# Stepwise changes to a nanobody against a Brix domain protein

The target was a Brix domain-containing protein from Ignisphaera aggregans: MSKVIITTSRRPTKTSRKFVKILSMIIPNSLKITRGKYTINSLLLQALDLNAEKIIIVRNKKGNPGYIDVYSVDIANFTLSKLCNIKICGYKLVEDYKHIPINNQIILLEDNLSRIDLDEYTLTCIFKCFNINIVSSKFLCKDRNVLEVYIEKVNKNINNIYELSFKDCKGSLKGMVLKICPTKTIK

The starting binder was this nanobody, numbered sequentially like the target: QVQLQESGGGLVQAGGSLRLSCAASEHLNGIALLGWFRQAPGKEREFVAAITSSSGSAYYADSVKGRFTISRDNAKRTQYLQMSSLKPEDTAVYYCAALEIEEDEDQITSKTYWGQGTQVTVSS

Predicted complex (target, then binder):
């Protein structure tokens, strides 16, 4: 059963639809929904029907994917709350971007976590968006399909830009490399 | 500002029926969900039922499925909760609610409106 709905803002571009499709192949337990003319009311109805806990919306900036917003859906408390926002400052598709095997989880090695020099808000938002599991080893690759996420600082200028990349158990890059910029507090 | 007003509460014998109404003071633009909640003495407020304002699709708590029916009449700005086969454990203050969604090109925000509550008492 899918726990996450992923879609675009209204009036998507071809670029944003492609981005969301690839993102939905990376994020486990997710379902891509074509936004088109659907209102947020339609998305809430679908979240109820699917027992989804999260809605992820990719918003455009000048025709390109610019932001990822993560919303919590809680029907029992009658709320739709924005949990966080990720600013996209770039992405590139890997050579074989369409071939992402079905995966059950995204992992981050515990040893790699301590090396990430990223503000707590942005790091937490990445974890909420991608449902990242912290593990001590890649032993899960023995009998599971997993993606390992890498979060690395790109020190090309004074801005703190981070790249997210995803590798399968064979070490092959999958889907895309996503560039994240620091963002202001949600409000 | 939208205000919600419940009516139709009262005392009823177990096995009986009661219909609650909730009227909005103004036209409700942007309302995504309408709903009912209840709170018994000493307990947390709990979800009872919800209905989408546009399509009329309904969703119920397990404790009331098959006994309660939520509906709405957008032209009258009113929602209803039809309660049947009432049990003493249904005794509570019942609150109507509305979830408003505003979609800006940059983001989505929400606001929840609550009624003042109406008492339902089911005697054995």
């Amino acid at each position: 059963m899918s726990k996450v709905i992923i879609t675009t803002s209204r009036r998507p571009t071809k670029t944003s639809r492609k981005f969301v499709k690839i993102l939905s192949m990376i994020i486990p337990n997710s379902l891509k929904i074509t936004r088109g003319k659907y209102t947020i009311n339609s998305l809430l109805l679908q979240a109820l029907d699917l027992n989804a806990e999260k809605i992820i919306i990719v918003r455009n900036k000048k025709g390109n994917p610019g932001y990822i917003d993560v919303y919590s859906v809680d029907i029992a408390n009658f709320t739709l709350s924005k949990l966080c926002n990720i600013k996209i400052c770039g992405y590139k598709l890997v050579e074989d971007y369409k071939h992402i095997p079905i995966n059950n989880q995204i992992i981050l090695l515990e040893d790699n976590l301590s090396r990430i020099d990223l503000d707590e808000y942005t790091l937490t938002c990445i974890f909420k968006c991608f449902n990242i599991n912290i593990v001590s080893s890649k032993f899960l690759c023995k009998d599971r399909n997993v993606l390992e996420v890498y979060i690395e600082k790109v020190n090309k200028n004074i801005n703190n830009i981070y790249e997210l990349s995803f590798k399968d158990c064979k070490g092959s890059l999958k889907g895309m490399v996503l560039k994240i910029c620091p963002t202001k507090t949600i409000k | 500002q939208v205000q919600l007003q419940e009516s139709g509460g009262g005392l009823v014998q177990a096995g009986g029926s009661l219909r609650l109404s909730c009227a909005a003071s103004e036209h409700l633009n942007g309302i995504a969900l309408l709903g009912w909640f209840r709170q018994a003495p000493g307990k947390e407020r709990e979800f009872v039922a919800a209905i989408t304002s546009s399509s009329g699709s309904a969703y119920y708590a397990d404790s009331v499925k098959g006994r309660f029916t939520i509906s709405r009449d957008n032209a009258k700005r009113t929602q209803y909760l039809q309660m049947s086969s009432l049990k003493p454990e249904d005794t509570a203050v019942y609150y109507c609610a509305a979830l408003e969604i505003e979609e800006d090109e940059d983001q989505i925000t929400s606001k929840t409106y609550w009624g003042q509550g109406t008492q339902v008492t089911v005697s054995s």

All structures here were modelled, and the binding outcomes are predictions drawn from them, not measurements.

Step 1. The starting binder, the first template, received L34Y, A97P and E103R. Its Leu34 had grazed the target's Phe78, Ala97 had rested against that ring, and Glu103 had formed salt bridges with the target's Arg10 and Arg35. With these changes, the binder was predicted to underperform the template. No reliable pose emerged. Arginine facing two arginines could cause repulsion, although the other changes may also have contributed.

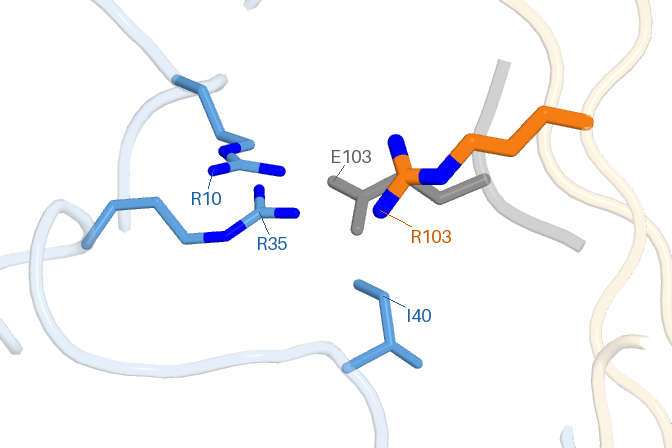
E103R is shown near the target's Arg10, Arg35 and Ile40, with the old side chain gray, the new one orange and target residues blue. These views use one predicted model apiece and draw its polar contacts as dashes; the discussion ignores those that don't recur across predictions.

Step 2. Next came I31F, E103L and I108L. Ile31 had brushed the target's Asn41, Glu103 had paired with the two arginines, and Ile108 had lain against the target's Ile40 and Tyr71. Predicted affinity declined. Phe31 found no stable partner, while Leu108 additionally reached the target's Ile57 and Leu80. Leu103 met Ile40 but could form no salt bridges, a loss that plausibly outweighed the added packing.

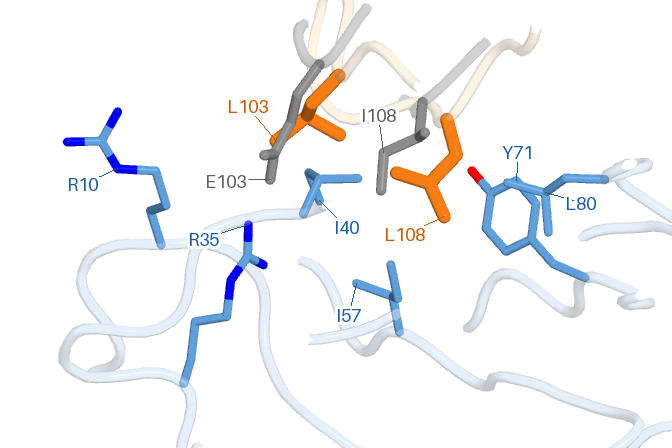
I108L and E103L are shown with the target's Arg10, Arg35, Ile40, Ile57, Tyr71 and Leu80.

Step 3. G35T replaced a CDR1 glycine that lay just within reach of the target's Phe78. Introducing it sharply lowered the computed affinity, and no dependable pose remained. Glycine has no side chain, so a branched threonine probably crowded the space beside the ring or disturbed the binder's fold.

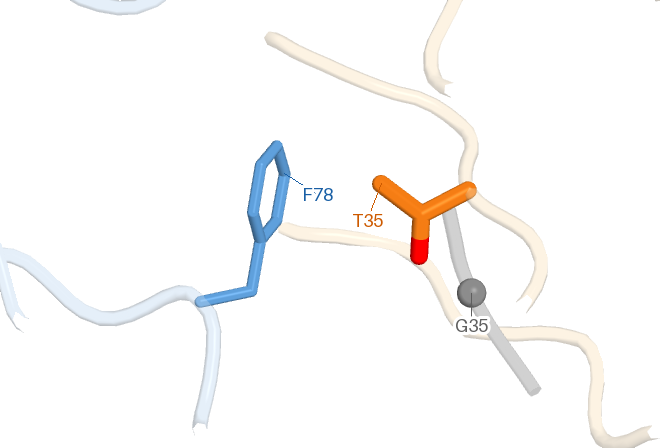
G35T is shown beside the target's Phe78.

Step 4. D106Y altered a CDR3 residue whose backbone hydrogen-bonded to the target's Arg59. Given this change, the binder was expected to bind better, and it became the template. Tyr106 kept the same bond, which needs no particular side chain. Elsewhere, the binder's Phe37 reached the target's Asn77, and Ile108 reached Ile57 and Leu80, so the benefit may have been indirect.

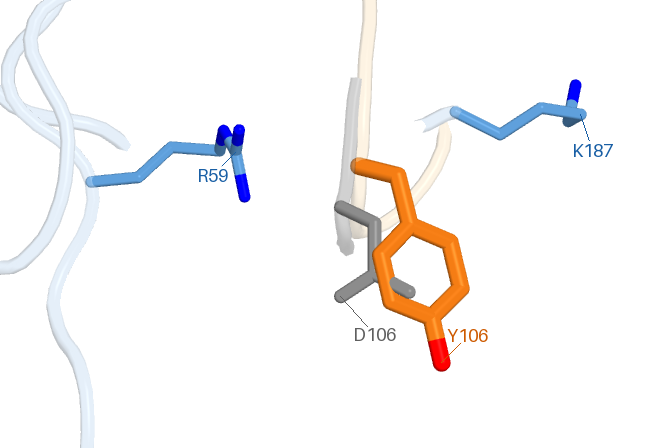
D106Y is shown with the target's Arg59 and Lys187.

Step 5. S57D changed a CDR2 serine in light contact with the target's Leu45. The modelled interface was about as favorable as the template's, and the change was not kept. Asp57 packed against Leu45, while the binder's Phe37 lost Asn77. A carboxylate presumably had little to gain from a leucine.

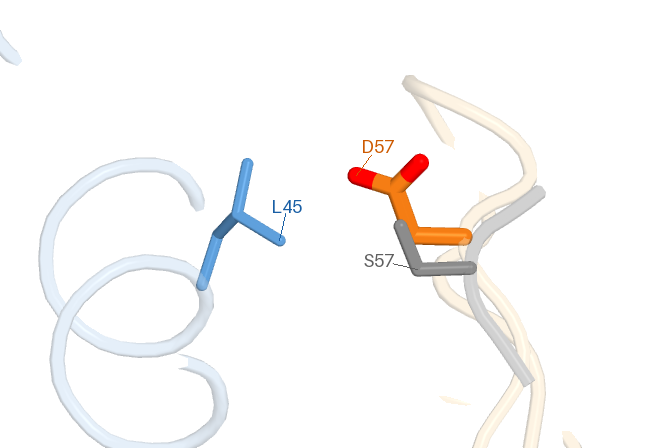
S57D is shown next to the target's Leu45.

Step 6. S55P, A98P and I101T were made together. Ser55 and Ala98 had skimmed the target's Leu45 and Phe78, respectively, and Ile101 had nestled among its Ile40, Leu44 and Leu80. Per the model, the set severely impaired recognition. The pose moved, and neither proline held a contact. Thr101 kept Ile40 and hydrogen-bonded to the target's Asn41 and Phe78 backbone, but left both leucines. Lost hydrophobic packing or backbone strain from the prolines could explain the drop.

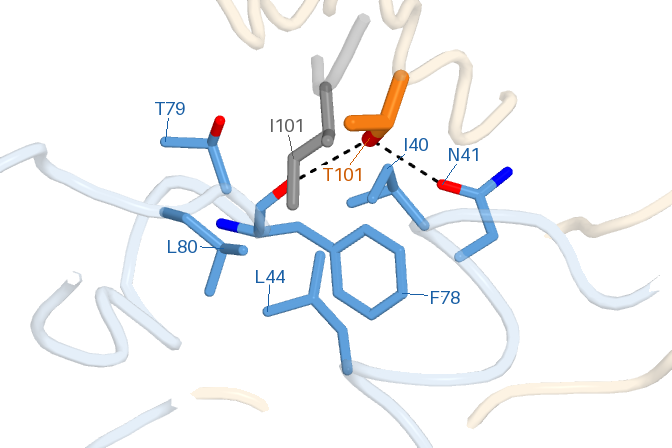
I101T is shown among the target's Ile40, Asn41, Leu44, Phe78, Thr79 and Leu80.

Step 7. I31E and I108V were combined with the reversion Y106D. Ile31 had only grazed the target's Asn41, Tyr106 had bonded to Arg59, and Ile108 had touched Ile40, Ile57, Tyr71 and Leu80. With these in place, the binder was predicted to outperform the template, and replaced it. Glu31 settled against the target's Thr39, and Asp106 retained the backbone bond. Val108 gave up Ile57 and Leu80 but kept Ile40 and Tyr71, including a backbone bond to the latter. The binder's Ala32 and Thr52 engaged Asn41, and its Phe47 reached Leu48. Closer seating on this target helix may have helped, though no single change could be credited.

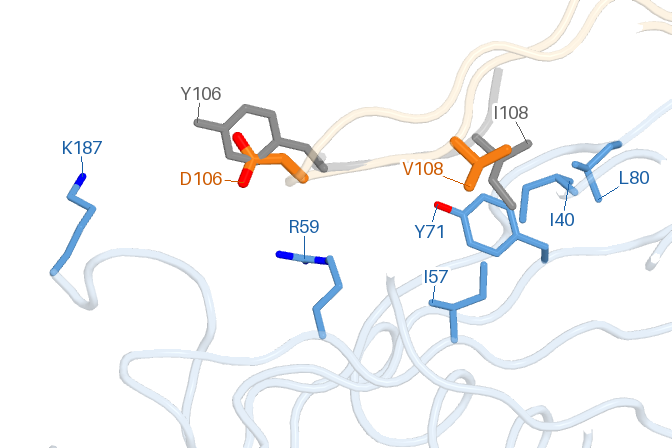
I108V and Y106D are shown with the target's Ile40, Ile57, Arg59, Tyr71, Leu80 and Lys187.

Step 8. E31N, S53W and V108I followed. Glu31 had rested on the target's Thr39, Ser53 had brushed Asn41, and Val108 had contacted Ile40 and Tyr71. Predicted affinity was essentially unaltered, so the template stayed. Asn31 made a backbone hydrogen bond to Asn41, Trp53 remained peripheral, and Ile108 reproduced the valine's contacts. These positions seemed tolerant, unless opposing effects cancelled.

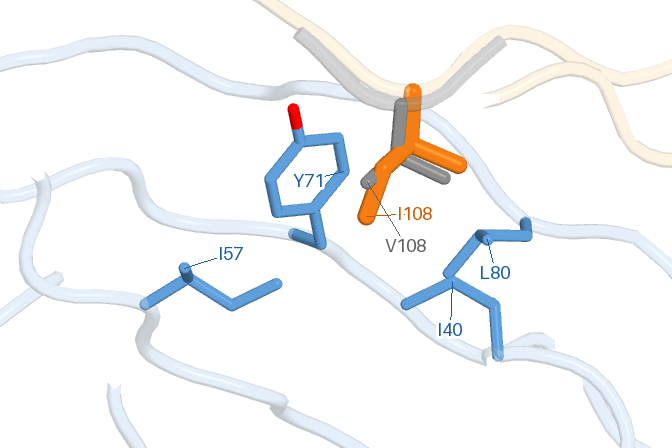
V108I is shown with the target's Ile40, Ile57, Tyr71 and Leu80.

Step 9. T52V and A97N changed a threonine lying on the target's Asn41 and Leu45 and an alanine lying on its Phe78. Introducing the pair greatly reduced the computed affinity. Both new residues kept those partners, although the binder's Leu99 lost the target's Thr79. The contacts explained little, but a larger, polar asparagine may have fitted poorly against the ring.

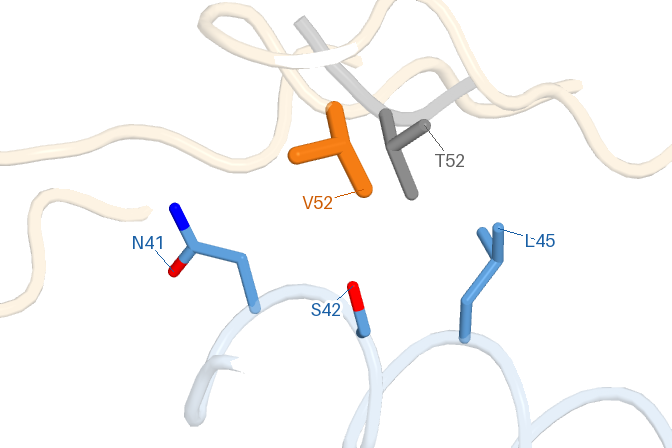
T52V is shown near the target's Asn41, Ser42 and Leu45.

Step 10. The template received Y59M, L99V and E103I. Its Tyr59 had covered the target's Leu45, Leu48 and Asp49, Leu99 had touched Leu44, Phe78 and Thr79, and Glu103 had bridged Arg10 and Arg35. Given this set, the binder was expected to bind far worse. Met59 lost Leu48, Val99 lost Thr79, and Ile103 had no lasting contact. Removing the salt bridges was again a likely cause, perhaps compounded by thinner packing.

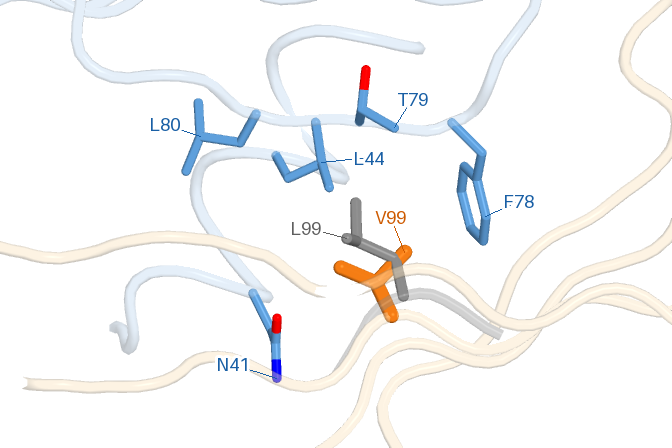
L99V is shown with the target's Asn41, Leu44, Phe78, Thr79 and Leu80.

Step 11. G35D, S54R and D106G were tried together. Gly35 had bordered the target's Phe78, Ser54 had skimmed Thr39 and Asn41, and Asp106 had made the backbone bond to Arg59. The modelled interface was much less favorable than the template's. Asp35 pressed on Phe78, Arg54 found no steady partner, and Gly106 lost the bond. The binder's Leu99 also left the target's Leu44 and Thr79. Together with step 3, this suggested little room for a side chain at position 35.

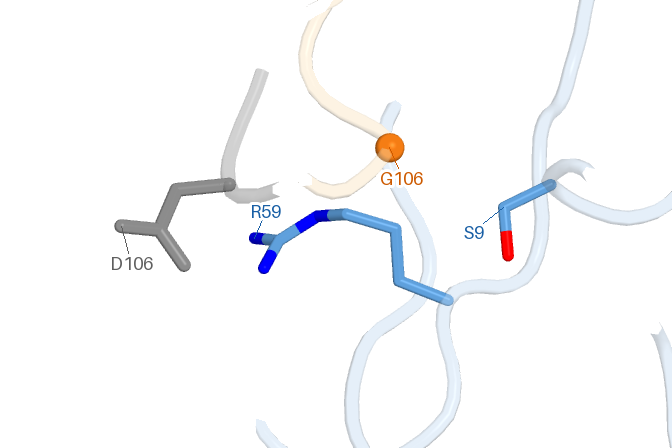
D106G is shown near the target's Ser9 and Arg59, with the old binder laid onto the new pose.

Step 12. S55T enlarged a CDR2 serine that had no persistent target contact. Per the model, recognition stayed about the same, and the template was retained. Thr55 was equally unengaged, so its extra methyl group probably had nothing to act on.

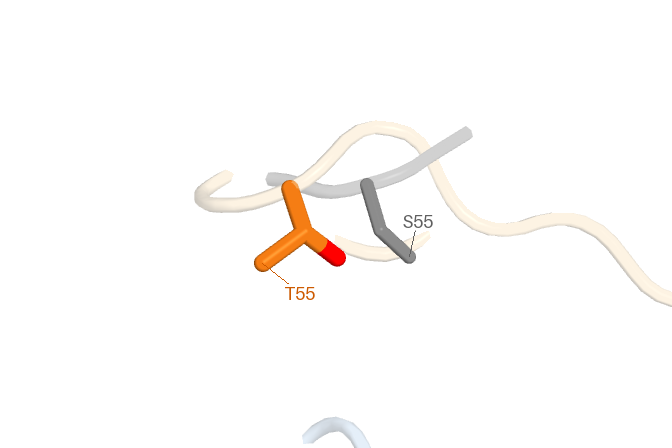
S55T is shown with no target residue near enough to be drawn.

Step 13. S53L and Q107G replaced residues lightly touching the target's Asn41 and Tyr71, respectively. With both in place, the binder was predicted to outperform the template, and both were carried forward. Leu53 still only grazed Asn41, while Gly107 lay loosely by the target's Arg59, Asp69 and Tyr71. The backbone bond to Arg59 passed from the binder's Asp106 to Glu105, and Glu31 gained one to Asn41. Glycine may have let CDR3 settle better, but neither change was tested alone.

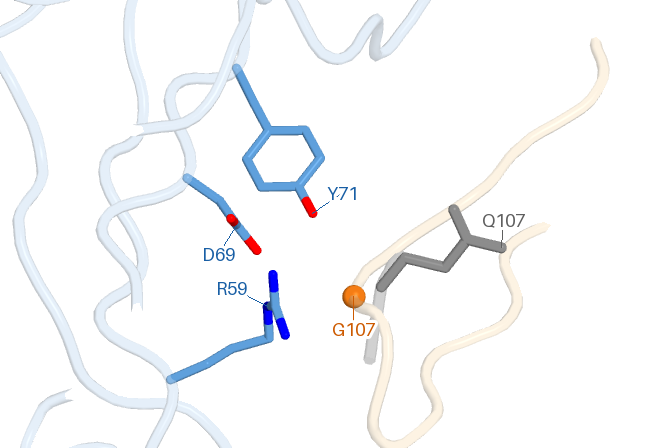
Q107G is shown with the target's Arg59, Asp69 and Tyr71.

Step 14. Y59M returned, now with L99I. Tyr59 had lain against the target's Leu48 and Asp49, and Leu99 against Phe78 and Thr79. Predicted affinity was roughly unchanged, and the pair was set aside. Both residues kept their partners, with Met59 adding the target's Leu45 and Ile99 its Leu44. Methionine thus seemed acceptable here, pointing to the other changes as the likelier causes in step 10.

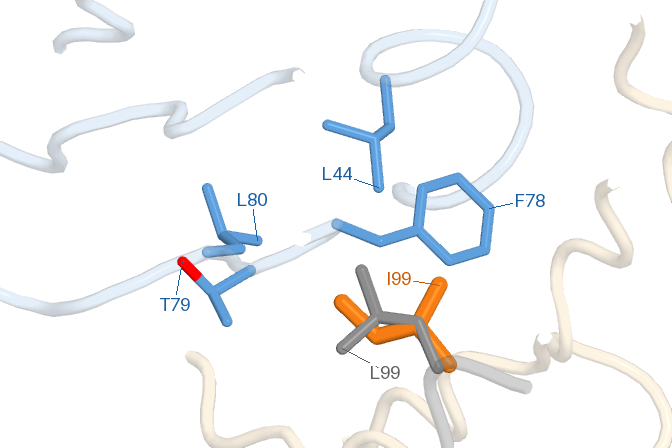
L99I is shown with the target's Leu44, Phe78, Thr79 and Leu80.

Step 15. T52P, S54D and T112I came next. Thr52 had contacted the target's Asn41 and Leu45, Ser54 had brushed Asn41, and Thr112 had packed against Phe78 while hydrogen-bonding to its backbone. Introducing them lowered the computed affinity. Pro52 lost Asn41, and Asp54 stayed marginal. Ile112 kept the packing but, lacking a hydroxyl, lost the bond, which may account for part of the decline.

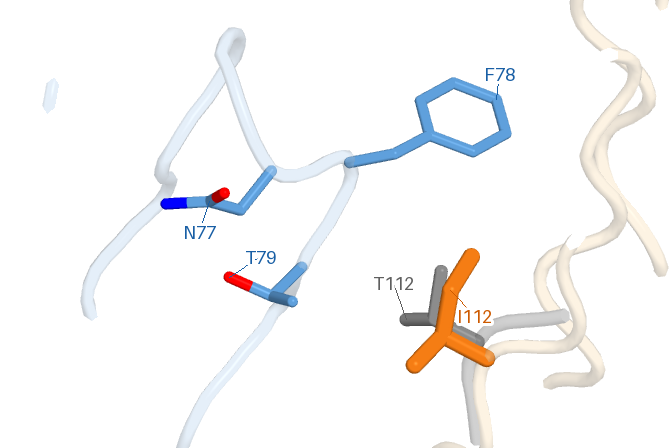
T112I is shown beside the target's Asn77, Phe78 and Thr79.

Step 16. Y59W and S110F changed the tyrosine on the target's Leu48 and Asp49 and a serine hydrogen-bonded to its Leu80 backbone. Given both, the binder was expected to bind about equally well, so the template stood. Trp59 kept Leu48 and hydrogen-bonded to Asp49. Phe110 traded its bond for packing against the target's Ile40, Tyr71 and Leu80, while Val108 lost its packing on Tyr71. Gains and losses apparently balanced.

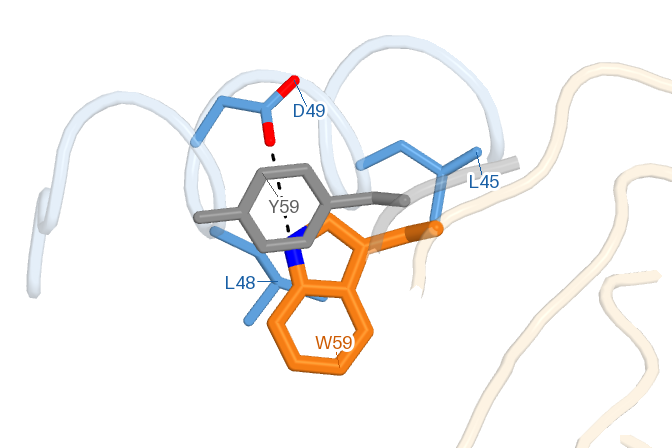
Y59W is shown with the target's Leu45, Leu48 and Asp49.

The best design, from step 13, carried I31E, S53L, Q107G and I108V. It had a confidently modelled interface and was predicted to bind far better than the starting nanobody: QVQLQESGGGLVQAGGSLRLSCAASEHLNGEALLGWFRQAPGKEREFVAAITLSSGSAYYADSVKGRFTISRDNAKRTQYLQMSSLKPEDTAVYYCAALEIEEDEDGVTSKTYWGQGTQVTVSS

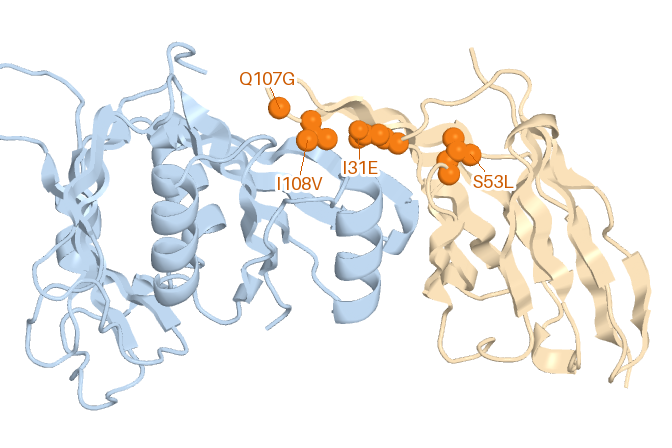
The final complex is shown with the target pale blue, the binder pale orange and side chains that differ from the start as orange spheres.

The predictions favored enclosing the target's Phe78 with the binder's hydrophobic Leu33, Phe37, Leu99 and Trp114, while keeping Gly35 and Ala97 small. They favored aliphatic residues at binder positions 101 and 108 against the target's Ile40, and a sizeable side chain at 59 over its Leu48, where tyrosine, methionine and tryptophan all appeared workable.

Among polar contacts, the predictions favored the binder's Glu103 facing the target's Arg10 and Arg35, with Glu31 also pairing with Arg10 in the final model. They also favored Thr112 bonding to the Phe78 backbone, and binder backbone bonds to the target's Asn41, Arg59 and Tyr71. A side chain at binder position 35 was the clearest thing to avoid. Removing the acid at 103, making 97 or 101 polar, and adding prolines also accompanied predicted losses, though only in combination with other changes.